# Nanobody substitutions against a cyclophilin-like domain

The nanobody covers a patch of strands and loops, rich in aromatic and polar side chains, on a cyclophilin-like domain-containing protein from Bacillota. All structures and outcomes here are computed predictions, and none comes from an experiment.

Target sequence: MKYYINDTLVPVIWEDNASTRSLMEDVSEGDMVISMSRYGGNEQVGSLRKQYRSNDKQMTTHNGDIVLYNSNNLVVFYGSNSWAYTKLGKIDLPEQEVTDLLSNEDVIITIKK

Starting nanobody: QVQLQESGGGLVQAGGSLRLSCAASGSTLSTKDMGWYRQAPGKEREFVAGIARNGITVYADSVKGRFTISRDNAKNTVYLQMNSLKPEDTAVYYCAVGEDSRSLPSLEKPDAYDYWGQGTQVTVSS

Co-folded model of the target and the binder:
């Protein structure tokens, strides 16, 4: 799956789990476009159109972590939080570059096949 | 002084629907986090649904797919549409508003909220 922040393709190391497989199925049928909003100074959050399968586990997030929250919210971090999330993947970029991409404005995430 | 007033509660048969309203005075809700909580007799108050100031919604597992939280900024009001009601949904429902930036999961914690309404009774008969 290709992951875009606005118009910038970023490298992502995807988890292989029930959630990411379900996401890949939907993306295979059409691009997923999510309007994100910054929240709490640490994260971009956007609502998904449906509930996805989740397996929440306690974790501490870092810059670039991509998670599913409450089964229907996509979250990408440029900071840290400790909570039970379903991990989807991680942006494979240096932490400062992740912060630069995510902290300055609300972004649009596009996920393509 | 922020005041919240719930309305729309009542008696309804299982499978029915109700729409709760929470009107605010003394605060502009468009910049706030809002939540609905409920408390059944002999139980602790529990999270039902939240709407973050950026519009993201969060639901307790027990109500997902049945309840919808929404906000009308022009009316300074938050709503809880409750469909497919079950006897287990019987409780006093409270709305709450929080003013501080927090992580999205903090919407599920009562200490995220600075002001609470007086509550409205919802009773679902079988």

Numbering is sequential along each chain and follows no antibody scheme. Each design is built on and compared with the reference, the best design so far.

## Design 1: R102K

R102K in CDR3 gives a better predicted binder and becomes the reference. Arginine only grazes target Y39 and G40, and lysine keeps the charge while also brushing N42 and E43. Binder S103 gains a hydrogen bond to target N81, while framework K64 loses contact with target Q51. The benefit may therefore be indirect.

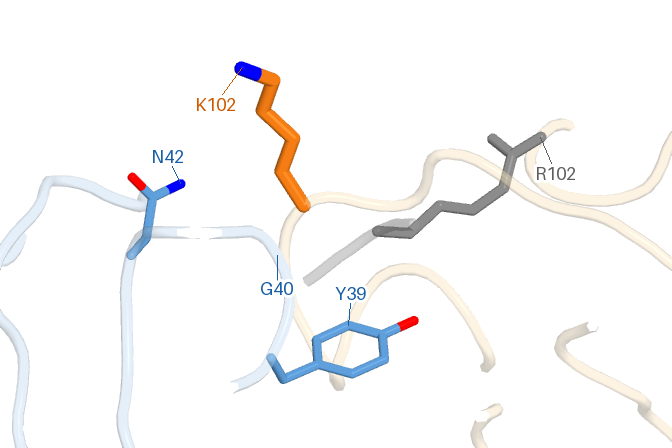
R102K, with the old side chain gray, the new one orange, and target Y39, G40 and N42 blue. These views use one predicted model apiece and draw its polar contacts as dashes; only those that persist from model to model count as bonds in the text.

## Design 2: L107F

With L107F in CDR3, the nanobody is a far poorer predicted binder. Either side chain only skims target Y39, but binder K64 loses its hydrogen bond to the target N70 backbone. The bulkier ring may disturb the loop's shape.

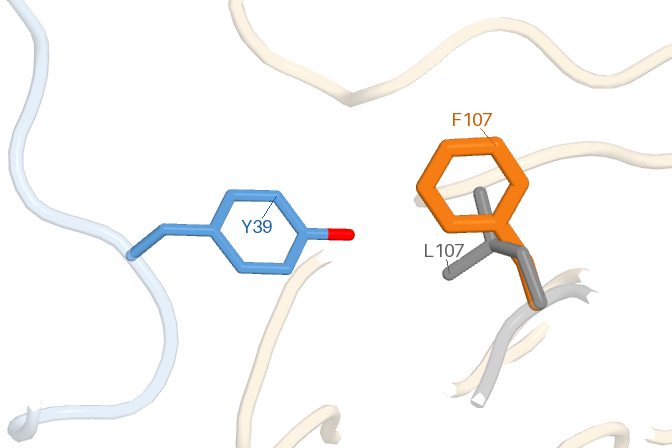
L107F beside target Y39.

## Design 3: S101D

S101D in CDR3 yields a poorer predicted binder. Aspartate keeps serine's contact with target Y39 and adds a hydrogen bond to the G40 backbone. However, binder R53 loses its packing and hydrogen bond with Y39, which may outweigh the gain.

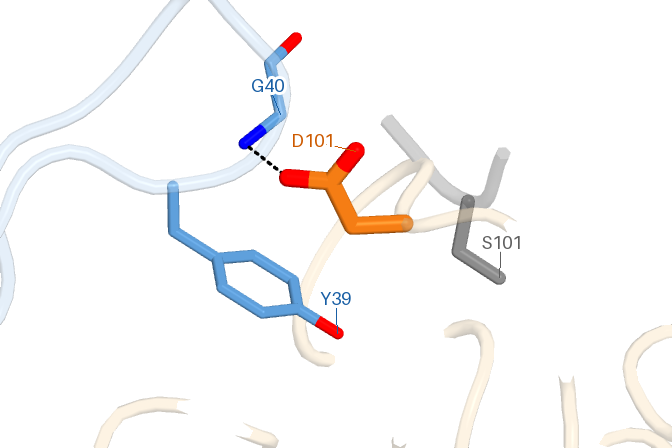
S101D with target Y39 and G40.

## Design 4: A52V/S101E

The A52V/S101E design is a much poorer predicted binder. Valine in CDR2 lies against target Y39 as alanine does, and glutamate hydrogen-bonds to the target G40 backbone. Binder R53 again loses Y39, and S103 loses its bond to target N81. An acid at 101 may unsettle R53, though valine's share is unknown.

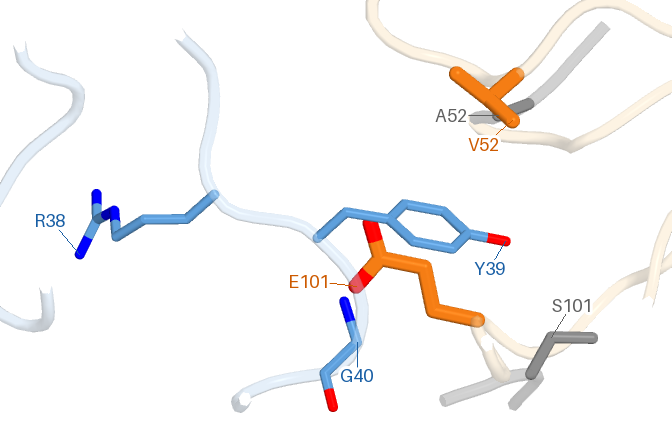
A52V/S101E near target R38, Y39 and G40.

## Design 5: D33A/Y59F

D33A/Y59F makes a poorer predicted binder. Alanine removes the CDR1 hydrogen bond to target Y39, which also loses binder R53 but gains D100 as a partner. In CDR2, F59 retains the backbone bond to target N70, although binder K64 loses its own bond there. Neither substitution is isolated.

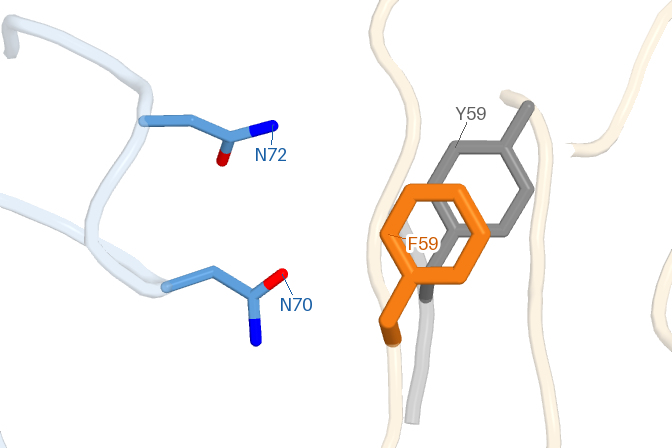
Y59F with target N70 and N72.

## Design 6: P105S

A better predicted binder results from P105S in CDR3, and it joins R102K in the reference. Proline rests against target Y69, W83 and Y85. Serine gives up Y85 but hydrogen-bonds to target N81. New bonds also link binder S103 to target E43 and binder E108 to target W83. A small polar residue seems to suit this aromatic patch with its polar rim.

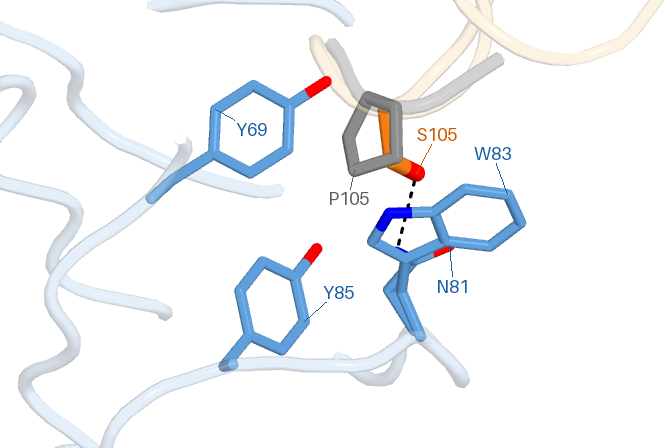
P105S among target Y69, N81, W83 and Y85.

## Design 7: S105L

S105L produces a far poorer predicted binder. The nanobody cannot be placed reliably, so its new contacts are unknown. Leucine lacks the hydroxyl that can bond to target N81 and may be too large beside Y69 and W83.

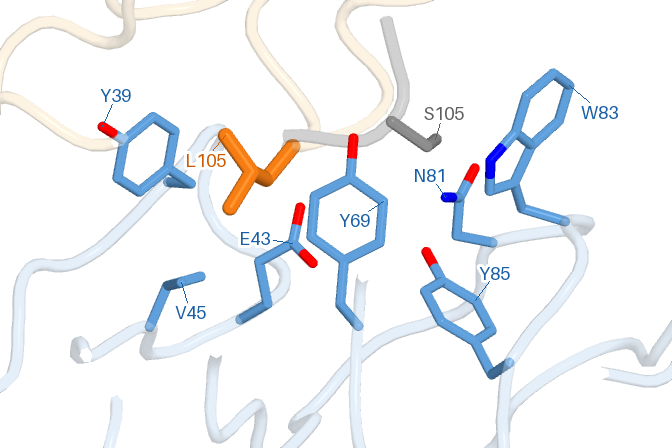
S105L with target residues including Y69, N81 and W83.

## Design 8: K109L

K109L in CDR3 leaves predicted binding about the same and is not kept. Leucine touches target W83 as lysine does, suggesting that the charge is dispensable. Binder E108 loses its hydrogen bond to W83, while the binder S101 backbone gains one to target Y39.

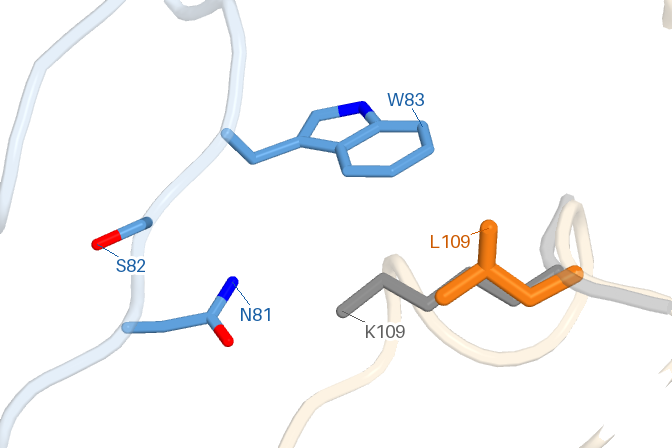
K109L near target N81, S82 and W83.

## Design 9: Y59S/L104S

Y59S/L104S is a comparable predicted binder, so the reference stands. Binder position 59 keeps its backbone bond to target N70. In CDR3, S104 trades leucine's contacts with target V45 and Y69 for an extra hydrogen bond to E43. The binder T57 backbone gains bonds to target N72 and N73, so polar gains may offset lost packing.

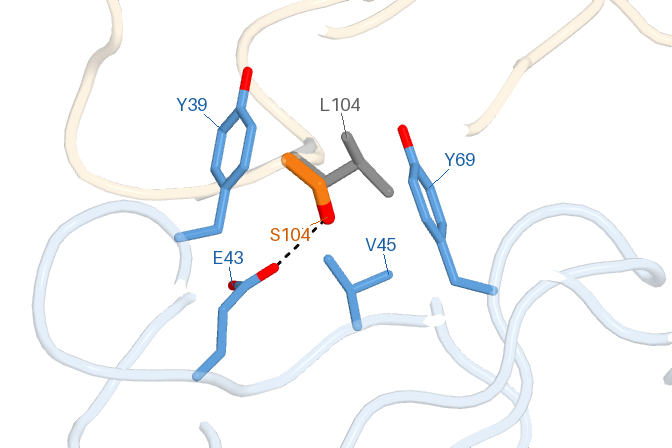
L104S with target Y39, E43, V45 and Y69.

## Design 10: S101G/L104S

S101G/L104S gives a much poorer predicted binder. S104 makes the same trade as before, and G101, like serine, hardly meets the target. Binder S105 shifts from target N81 and W83 toward E43, V75 and Y85. Glycine may loosen a loop already missing its leucine, but it is not tested alone.

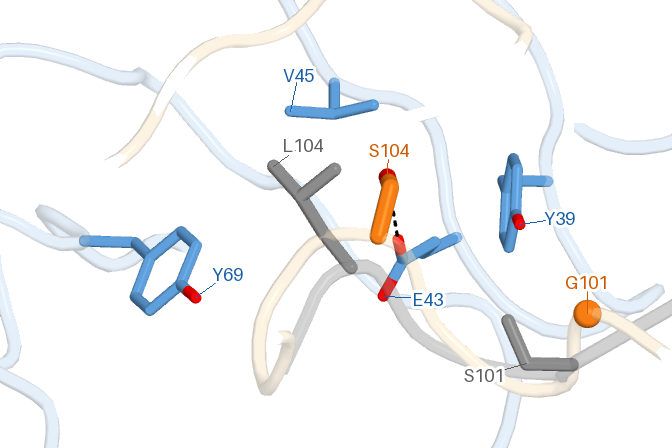
S101G/L104S with target Y39, E43, V45 and Y69.

## Design 11: N54V/S101L

N54V/S101L is a better predicted binder, and both substitutions enter the reference. In CDR2, asparagine contacts target Y39, whereas valine covers both S37 and Y39. L101 remains peripheral, and binder L104 adds contact with target N73. Compact, nonpolar valine plausibly fits this strand well, though either substitution could carry the gain.

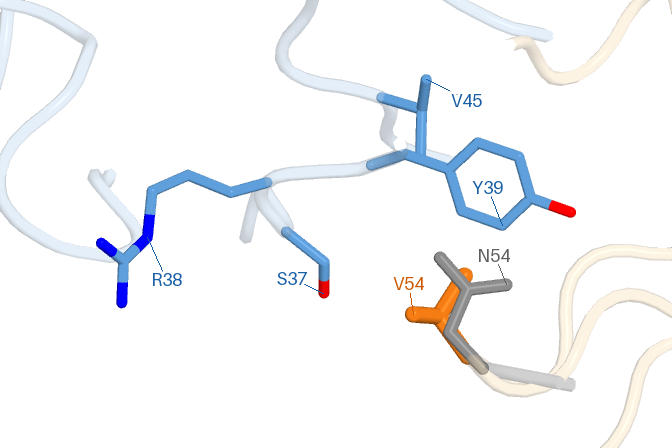
N54V beside target S37, R38, Y39 and V45.

## Design 12: A52V/V54Y

A far poorer predicted binder comes from A52V/V54Y. Binder position 52 still meets target Y39, but Y54 loses valine's hold on target S37 and Y39 and only brushes R38. The ring may be too large, although A52V appears in another poor design and could contribute.

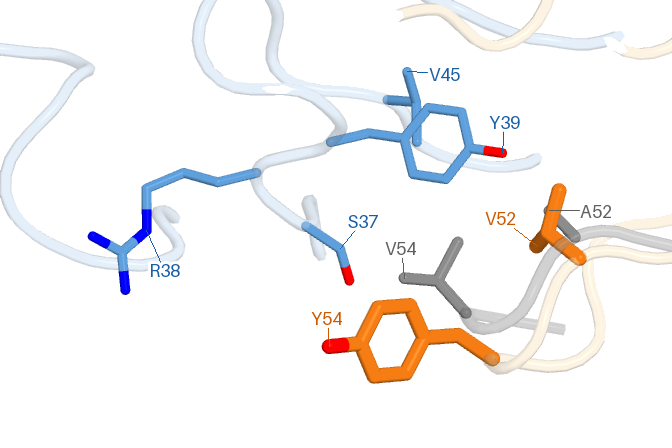
A52V/V54Y near target S37, R38, Y39 and V45.

## Design 13: K102T

With K102T, the nanobody is neither a better nor a poorer predicted binder. Threonine, like lysine, only skirts target Y39, G40 and E43, so losing length and charge appears to cost little.

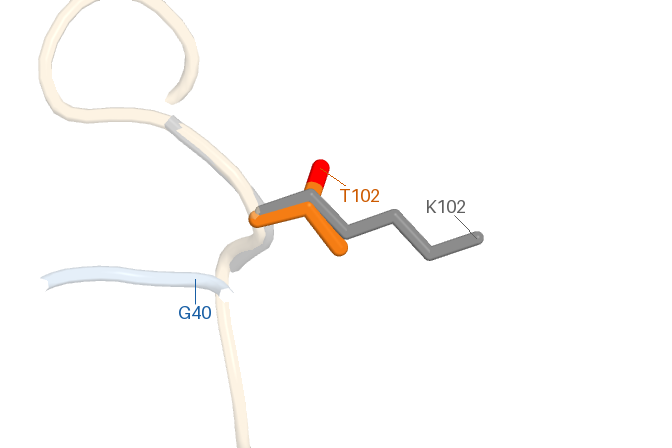
K102T beside target G40.

## Design 14: K102D

K102D also gives a similar predicted binder, and lysine stays. The same faint contacts survive charge reversal. The earlier gain from R102K may thus owe more to removing arginine than to adding lysine, though the contacts do not settle this.

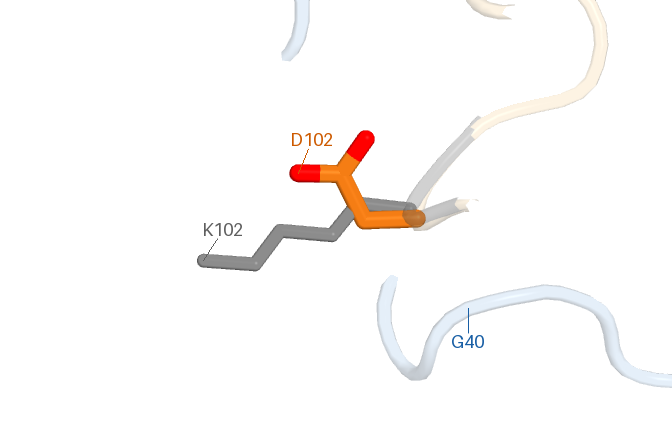
K102D beside target G40.

## Design 15: D33Y/V54L

D33Y/V54L makes a much poorer predicted binder. Y33 loses aspartate's bond to target Y39 and finds no stable partner, while L54 only grazes target S37. Y39 exchanges binder R53 and L104 for I56 and L101, suggesting that added bulk at one or both sites rearranges the interface.

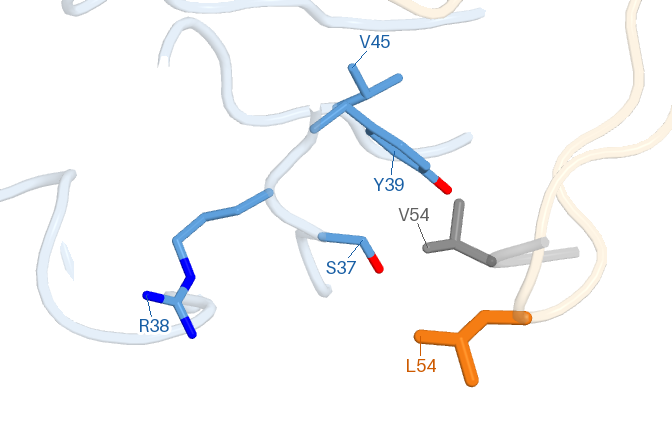
V54L with target S37, R38, Y39 and V45.

## Design 16: I56Y/E108L

The I56Y/E108L design is a far poorer predicted binder, with no dependable model of the complex. In the reference, CDR2's I56 lies over target V45 and G46, and CDR3's E108 hydrogen-bonds to target Y69. Tyrosine may crowd the strand and leucine cannot make that bond, but their effects cannot be separated.

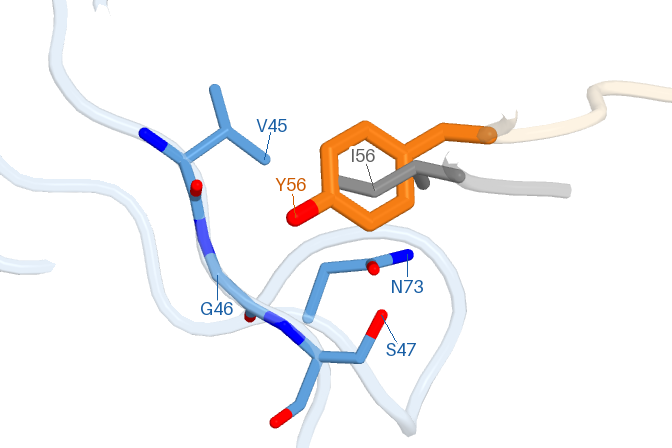
I56Y near target V45, G46, S47 and N73.

## N54V/S101L/R102K/P105S

Design 11, carrying these four substitutions, is the best overall and a far better predicted binder than the start, with a confidently modelled interface.

Final sequence: QVQLQESGGGLVQAGGSLRLSCAASGSTLSTKDMGWYRQAPGKEREFVAGIARVGITVYADSVKGRFTISRDNAKNTVYLQMNSLKPEDTAVYYCAVGEDLKSLSSLEKPDAYDYWGQGTQVTVSS

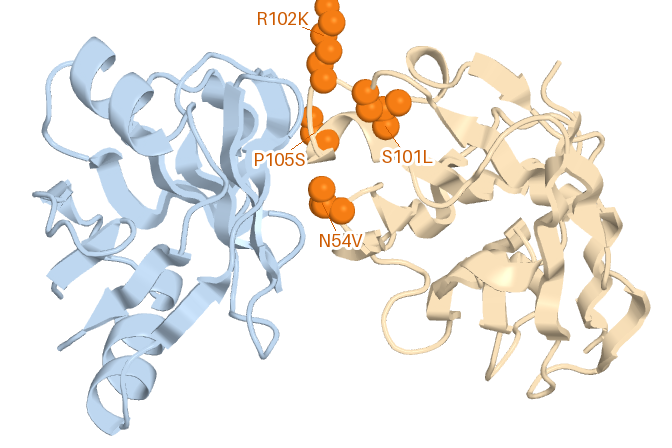
The final complex, target pale blue and binder pale orange, with N54V/S101L/R102K/P105S as orange spheres.

## What the target wants

The predictions favor surrounding target Y39 with a hydrogen bond from binder D33 and packing from A52, R53, V54 and L104. Branched nonpolar residues at binder positions 54 and 56 appear to suit the strands around target S37 and V45. Binder V58, K64 and the backbone of position 59 hold target N70.

In CDR3, the models favor small polar side chains: S103 bonds to target E43 and N81, and S105 to N81. Binder E108 engages target Y69 and W83. Binder position 109 accepts lysine or leucine, and 102 accepts lysine, threonine or aspartate.

The predictions disfavor leucine at binder position 105, phenylalanine at 107 and aspartate at 101. On the weaker evidence of paired substitutions, they also argue against replacing D33 or E108, enlarging A52, V54 or I56, and combining glycine at 101 with serine at 104.